Scientist: The target is ATP synthase subunit delta from a Nitrospirota bacterium: MHIWYGENELKETSVARRYAKAFTQKYNEPALLDTMSAQLKEFAEVFDRAKILRAVLLHPAVDPEEKQSALKEIARALNASEQTAEVLSHLLKKGRLPLVKLVAGEFEKISNNILGRVRVEVTTAALISDSDRKILADKLTAVSGKEAVIEHKVDPSLVGGIVARIGSVIYDGSIKNQLKALRAGIE

The starting design is a 63-residue minibinder: MTEKELEELEEEALEKLEELEEKYEKGKIDYEEYRKLVRKVLKSFKNKIDFEDYFKFYIKNYR

Predicted starting complex, target first:
Amino acid sequence: MHIWYGENELKETSVARRYAKAFTQKYNEPALLDTMSAQLKEFAEVFDRAKILRAVLLHPAVDPEEKQSALKEIARALNASEQTAEVLSHLLKKGRLPLVKLVAGEFEKISNNILGRVRVEVTTAALISDSDRKILADKLTAVSGKEAVIEHKVDPSLVGGIVARIGSVIYDGSIKNQLKALRAGIE
Amino acid sequence: MTEKELEELEEEALEKLEELEEKYEKGKIDYEEYRKLVRKVLKSFKNKIDFEDYFKFYIKNYR
């Protein structure tokens, strides 16, 4: 007996995108989209790591009403918004809760597109100043054509000083050269 | 409840579920008995924990 669902990743991604699209159309207020995206990702991490939680929510031996009650308790413990709780409850009712990590990822992608934003992971060897951060964000916005939202990390082992990642595209060395050229021009 | 106590309760429940699954797969218990025993293990675990502490444990080390 298997309690796991979803054996074809391509089909699962397509299903998850369809759910995420419907949810972002229903809950389309900008601040709400950001809140829901963060909360869906948080739930997905707990769901991935908490094996007993998954058993309670997914095991065929647990009645649907008991699953929904447990999900409400979980949502309350996570301080999830009503809208996030509704999304999770819907996925559970449709037997799609195992897709929640994929749904959260697609929800974030669609939400960022609606908001005209792109998430940029920037890794540097050392901390950067607020003014350098702003210059970098403006440069990345110009390159991407969307508002760049920087998630900054420091990795002292980094060769070359700066790496920026937008989705699957990595800007290594080019961001370093552009930043250095900009600093030299500002002198 | 402490994080150690929570981890011990979770591990105990998981071990019981694994034993029940093995018994069912080997035909030592039928599906109805398996289902009944699984529900008992999960209900016992749910009654012993505070859900806020359980989820804070996983969230704390995530963020």

Where does it sit?

Colleague: All the structures and binding changes here are computational predictions, not observations. The binder's three helices meet a hydrophobic patch that includes target V46, I52, L53, V56, I74, A77 and L78. Beside it lie the target's H59–D63 loop and acidic E66 and E73.

Scientist: Which binds more strongly, the start or K23M/K40R, in helices 1 and 2?

Colleague: The mutant is predicted to, and becomes the current lead. Neither position touches the target steadily, before or after. Binder Y54 gains a hydrogen bond to target K51's backbone, but the contacts don't explain how these mutations help.

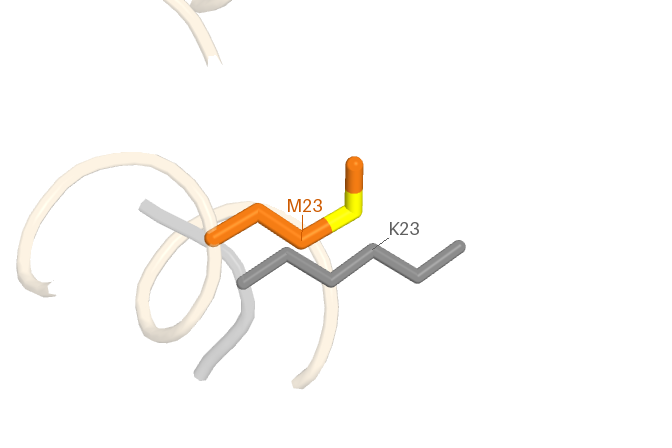
Binder K23M, with no target residue near enough to draw; close-ups show old side chains gray, new ones orange and target residues blue. Dashes in these pictures mark polar contacts in a single prediction; a bond that most other predictions lack is treated as absent in the text.

Scientist: Would Y58V, in helix 3, bind better or worse than the current lead?

Colleague: Worse, by prediction. Valine still meets target V46, R49 and A50, but probably covers them less fully than a ring does.

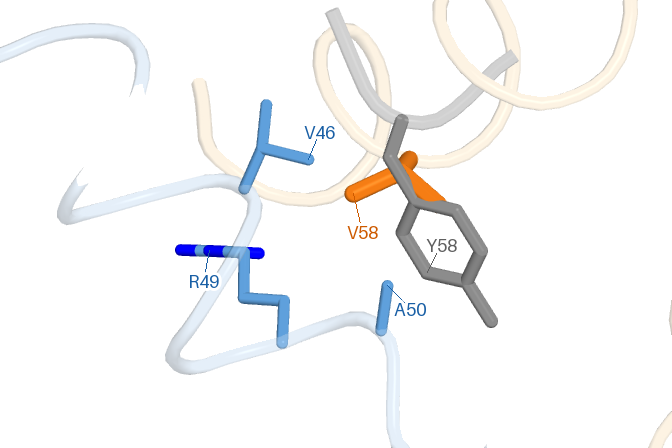
Y58V beside target V46, R49 and A50.

Scientist: Is R39K/F57V, in helices 2 and 3, likely to harm binding?

Colleague: Yes, it is predicted to. Lysine keeps arginine's salt bridge to target D63 but loses target E66 and A61. Position 57 goes from no steady contact to grazing target R49. Either mutation could be responsible.

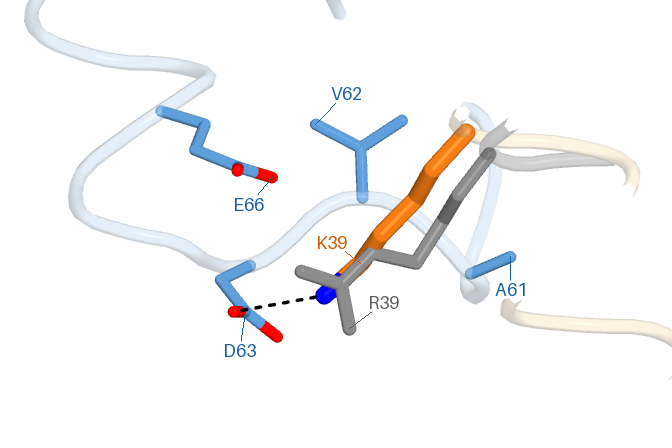
R39K beside target A61, V62, D63 and E66.

Scientist: Is complex formation favoured by Y62W, at the end of helix 3?

Colleague: It is computed to be disfavoured. Tyrosine rests against target E42 and E45, while tryptophan finds no steady contact, perhaps because its larger ring fits this edge poorly.

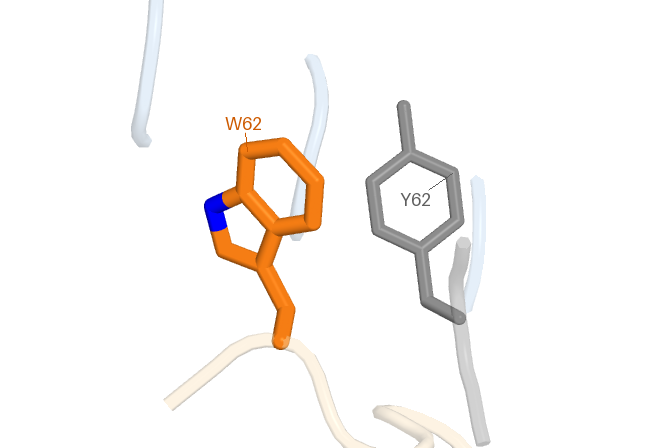
Y62W, with the old binder overlaid on the new pose and no target residue near enough to draw.

Scientist: How does F55W/Y58W, in helix 3, rank against the current lead?

Colleague: The lead is predicted to bind more strongly. Binder F55 nestles among target V46, L53, I74, A77 and L78; tryptophan trades L78 for target F43. Position 58 keeps its partners. The extra bulk may unsettle the packing.

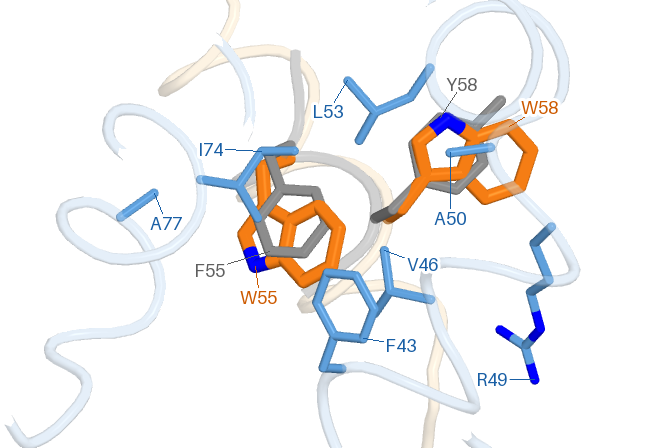
F55W/Y58W among target F43, V46, R49, A50, L53, I74 and A77.

Scientist: Better or worse with L42A/F51L, in helices 2 and 3?

Colleague: Predicted worse. Alanine still touches target V56, but position 51 leaves target I52, L53, V56 and A70 for E73. Shrinking both side chains plausibly leaves the hydrophobic patch underfilled.

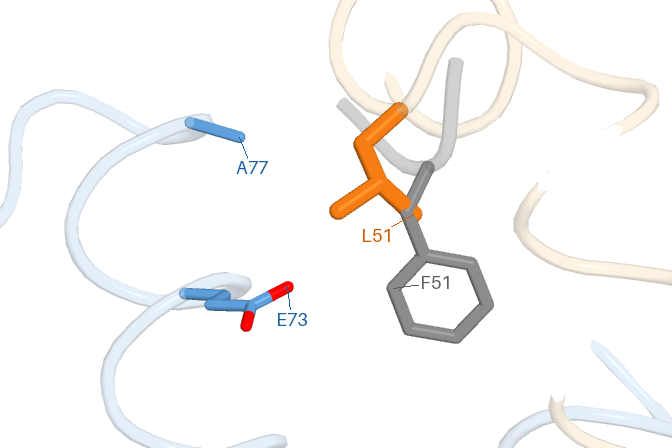
F51L near target E73 and A77, with the old binder overlaid on the new pose.

Scientist: Would R35Y/F55Y, in the same helices, do harm?

Colleague: The prediction says yes. Position 35 swaps its salt bridge with target D63 for packing and a backbone hydrogen bond at target P60. Binder Y55 keeps phenylalanine's neighbours but brings a hydroxyl into greasy surroundings. Either could carry a cost.

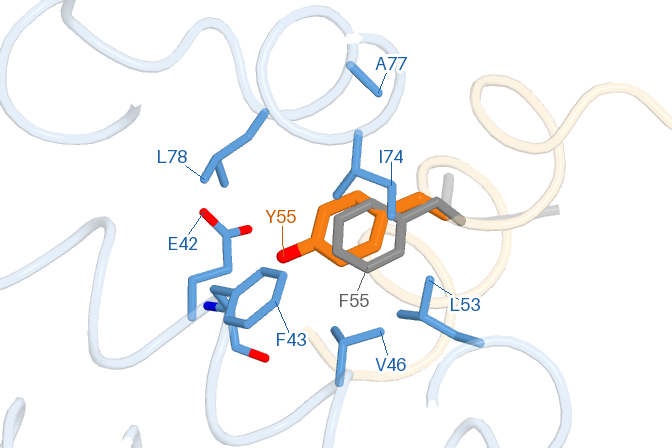
F55Y among target E42, F43, V46, L53, I74, A77 and L78.

Scientist: Does F51V/K56E, in helix 3, favour the complex?

Colleague: It is expected to disfavour it. Valine gives up the ring's hydrophobic contacts and only brushes target E73 and A77, while position 56 loses target A77. That again suggests position 51 needs size, though it hasn't changed alone.

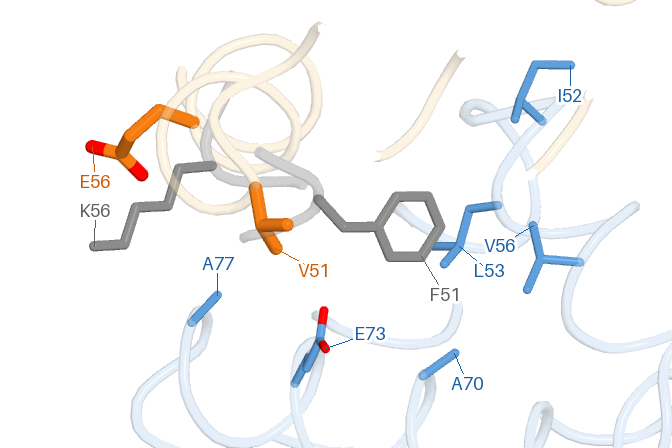
F51V/K56E near target I52, L53, V56, A70, E73 and A77.

Scientist: Which is stronger, Y34Q/F55Y, in helices 2 and 3, or the current lead?

Colleague: The lead, as modelled. Binder Y34 packs against and hydrogen-bonds to target H59; glutamine touches target A61 instead. Binder Y55 retains only target A77, hydrogen-bonding to its backbone. Both anchors seem disturbed.

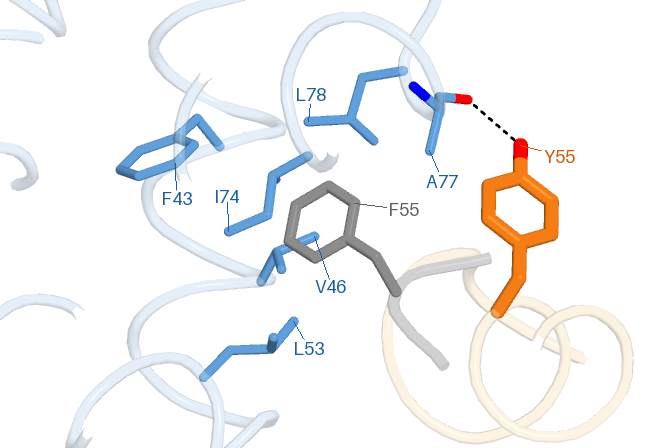
F55Y near target F43, V46, L53, I74, A77 and L78.

Scientist: Would R35K/Y54F, also in helices 2 and 3, be better or worse?

Colleague: Computed to be worse. Lysine stays on target A61 without the salt bridge to target D63. Phenylalanine loses target L53 and, lacking a hydroxyl, the hydrogen bonds to the backbone of target K51 and I52. The effects can't be separated.

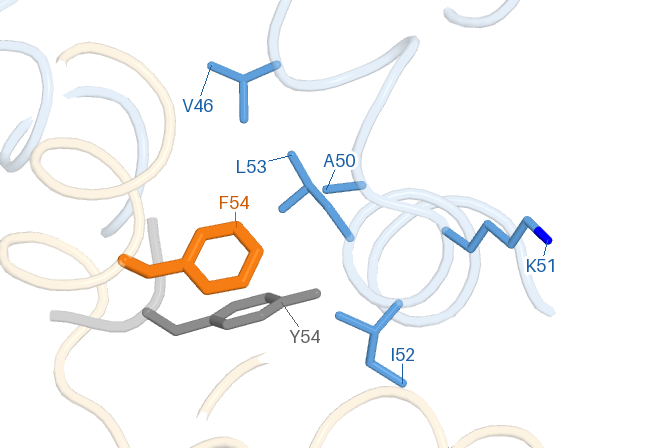
Y54F beside target V46, A50, K51, I52 and L53.

Scientist: Is E10Y/R39L, in helices 1 and 2, likely to hurt?

Colleague: Yes, the predicted loss is large. Binder E10 hydrogen-bonded to target K51's backbone, and binder R39 paired with target D63 and E66. The mutant can't be placed reliably, so blaming the loss of those polar contacts is only a guess.

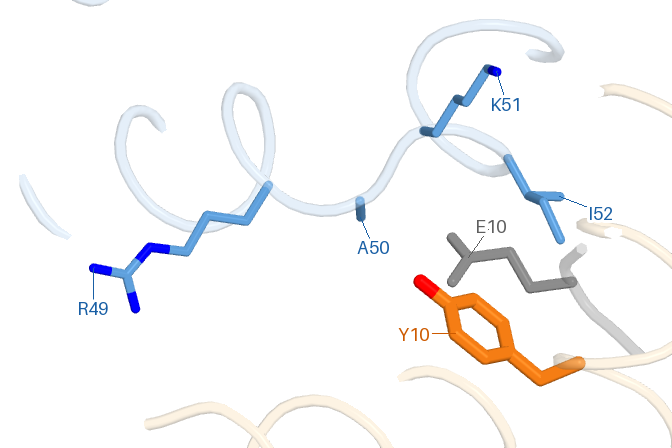
E10Y with target R49, A50, K51 and I52.

Scientist: Is the complex favoured or disfavoured by Y31W/R35K, in helix 2?

Colleague: Favoured, in the prediction, and this becomes the current lead. Tyrosine only skimmed target P60, whereas tryptophan lies against target P60 and A61. Lysine again keeps A61 and drops the bridge to target D63. The broader ring may explain the gain, but it isn't tested alone.

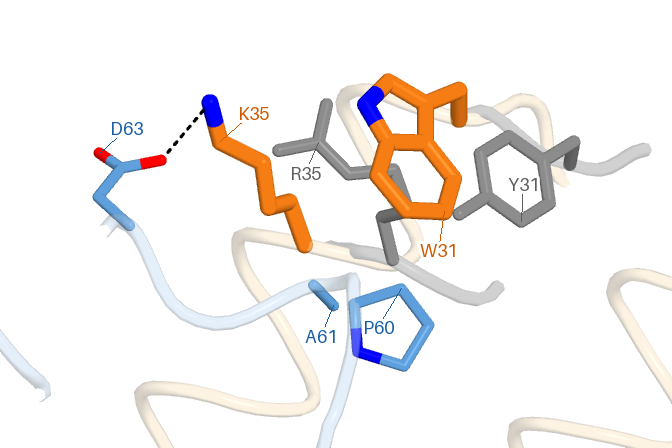
Y31W/R35K beside target P60, A61 and D63.

Scientist: Where does Y58I/I59K, in helix 3, rank?

Colleague: Below the lead in predicted binding. Position 58 loses target V46, and position 59 leaves target A77 and L78 for a salt bridge with target E42. The charge pair apparently doesn't repay the lost packing.

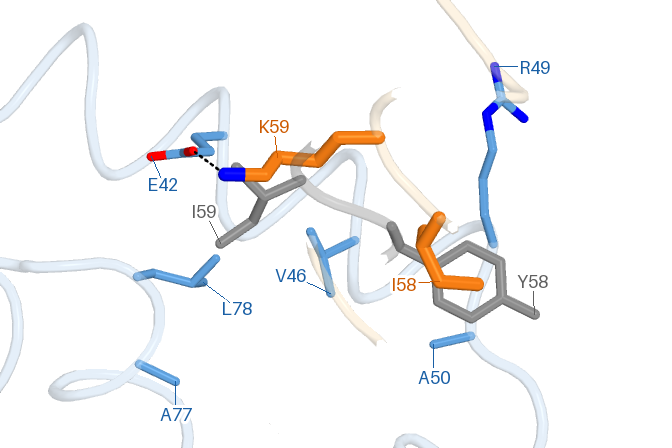
Y58I/I59K near target E42, V46, R49, A50, A77 and L78.

Scientist: Would Y54V, in helix 3, bind better or worse?

Colleague: Far better, by prediction, making it the current lead. Valine touches only target L53, giving up target A50 and the contacts with target K51 and I52, hydrogen bonds included. Binder E10 gains a hydrogen bond to I52's backbone, and binder I59 shifts onto target V46. Perhaps a small side chain lets the helix settle where a ring doesn't; the contacts alone don't explain so large a gain.

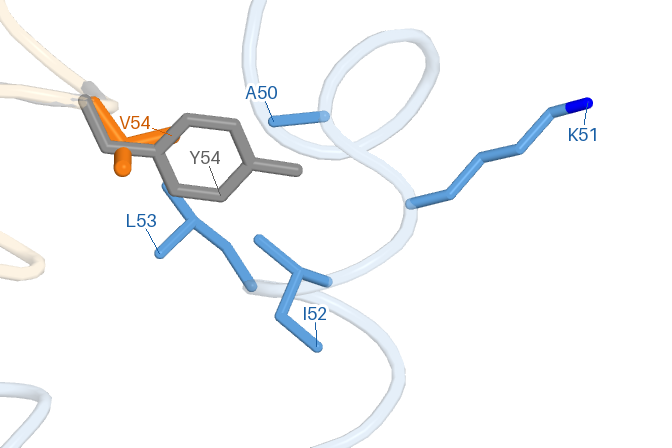
Y54V beside target A50, K51, I52 and L53.

Scientist: Is Y62L, at that helix's end, harmful?

Colleague: It is predicted to be neutral, so the lead keeps tyrosine. Leucine holds target E45 and exchanges target E42 for R49. This edge seems to accept either residue, though not tryptophan.

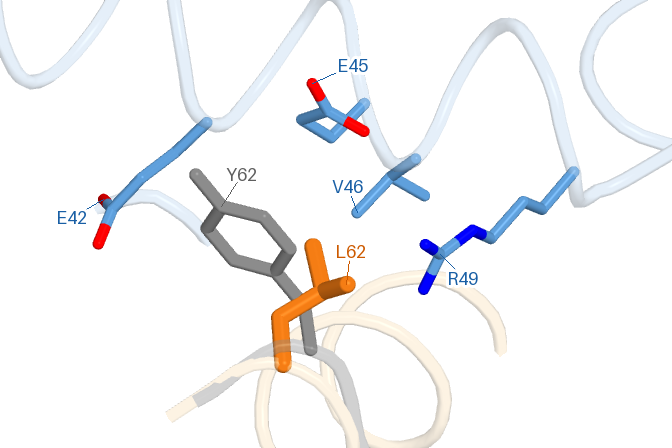
Y62L near target E42, E45, V46 and R49.

Scientist: Does R39H, in helix 2, favour complex formation?

Colleague: Formation is computed to be about unchanged, and arginine stays. A hydrogen bond to target E66 replaces the salt bridges to target D63 and E66. Since lysine and leucine, both in weaker mutants, lacked that contact, reaching E66 may matter more than charge.

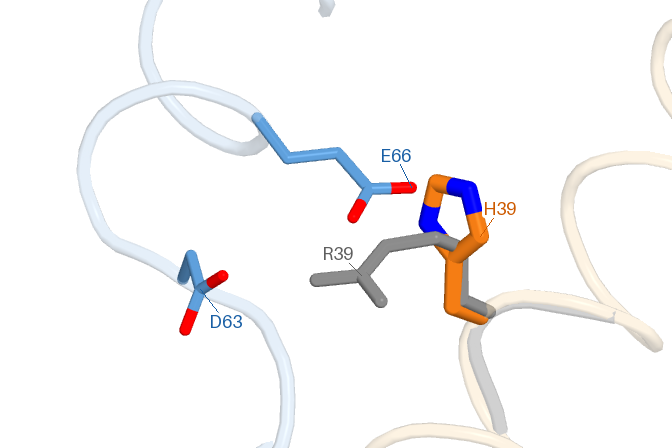
R39H beside target D63 and E66.

Scientist: Which binds more strongly, V38L/E52R, in helices 2 and 3, or the current lead?

Colleague: The lead, by a wide predicted margin. Binder V38 sat against target H59 and A61, and binder E52 formed a salt bridge with target R76. Leucine might crowd the loop and arginine might repel R76, but the mutant's placement is too uncertain to tell.

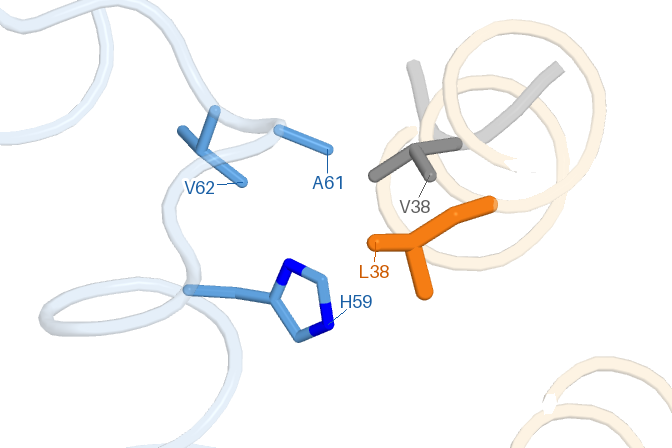
V38L with target H59, A61 and V62.

Scientist: Better or worse with K46L/F55L, in those same helices?

Colleague: Far worse, as modelled. Position 46 loses its salt bridge to target E73 and hardly reaches target L53 and V56. Position 55 keeps target A77 and L78 but loses F43, V46, L53 and I74. Both losses could contribute.

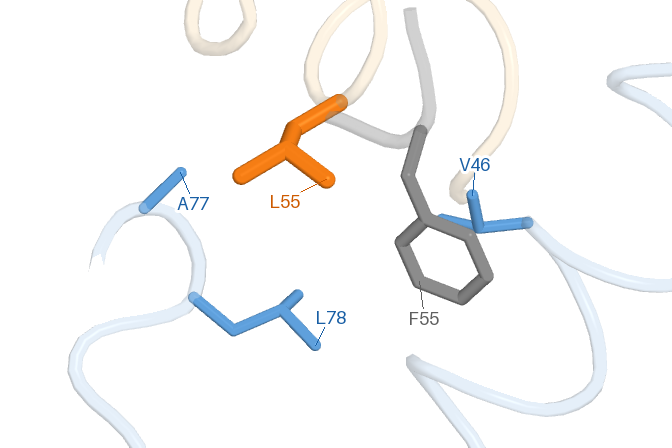
F55L near target V46, A77 and L78, with the old binder overlaid on the new pose.

Scientist: Which design comes out best overall?

Colleague: The one carrying K23M/Y31W/R35K/K40R/Y54V: MTEKELEELEEEALEKLEELEEMYEKGKIDWEEYKKLVRRVLKSFKNKIDFEDVFKFYIKNYR

It is predicted to bind far better than the start, with a confidently modelled interface in which binder K35 does reach target D63.

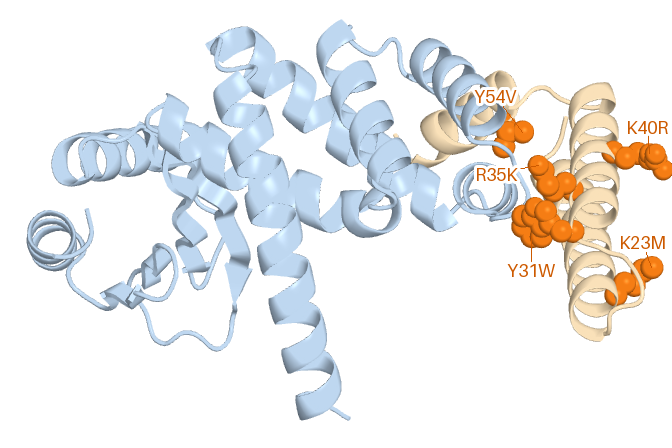
The final complex, with the target pale blue, the binder pale orange and side chains changed from the start as orange spheres.

Scientist: So what does this target want from a binder?

Colleague: The predictions favour phenylalanines at binder 51 and 55 filling the hydrophobic patch, with Y58 and I59 alongside and a small valine at 54. They favour binder W31, Y34 and V38 against the target's H59–A61 stretch. Around the rim, they favour binder E10 at the backbone of target K51 and I52, arginine or histidine at binder 39 reaching target E66, binder K46 facing target E73, and binder E52 facing target R76. Binder 62 accepts tyrosine or leucine.

They argue against valine at binder 58, tryptophan at 62, a ring at 54, resizing the central phenylalanines, and removing or reversing rim charges without a substitute contact. The advice on 54, 58, 62 and histidine at 39 rests on single mutations; the rest is inferred from paired ones and is less certain.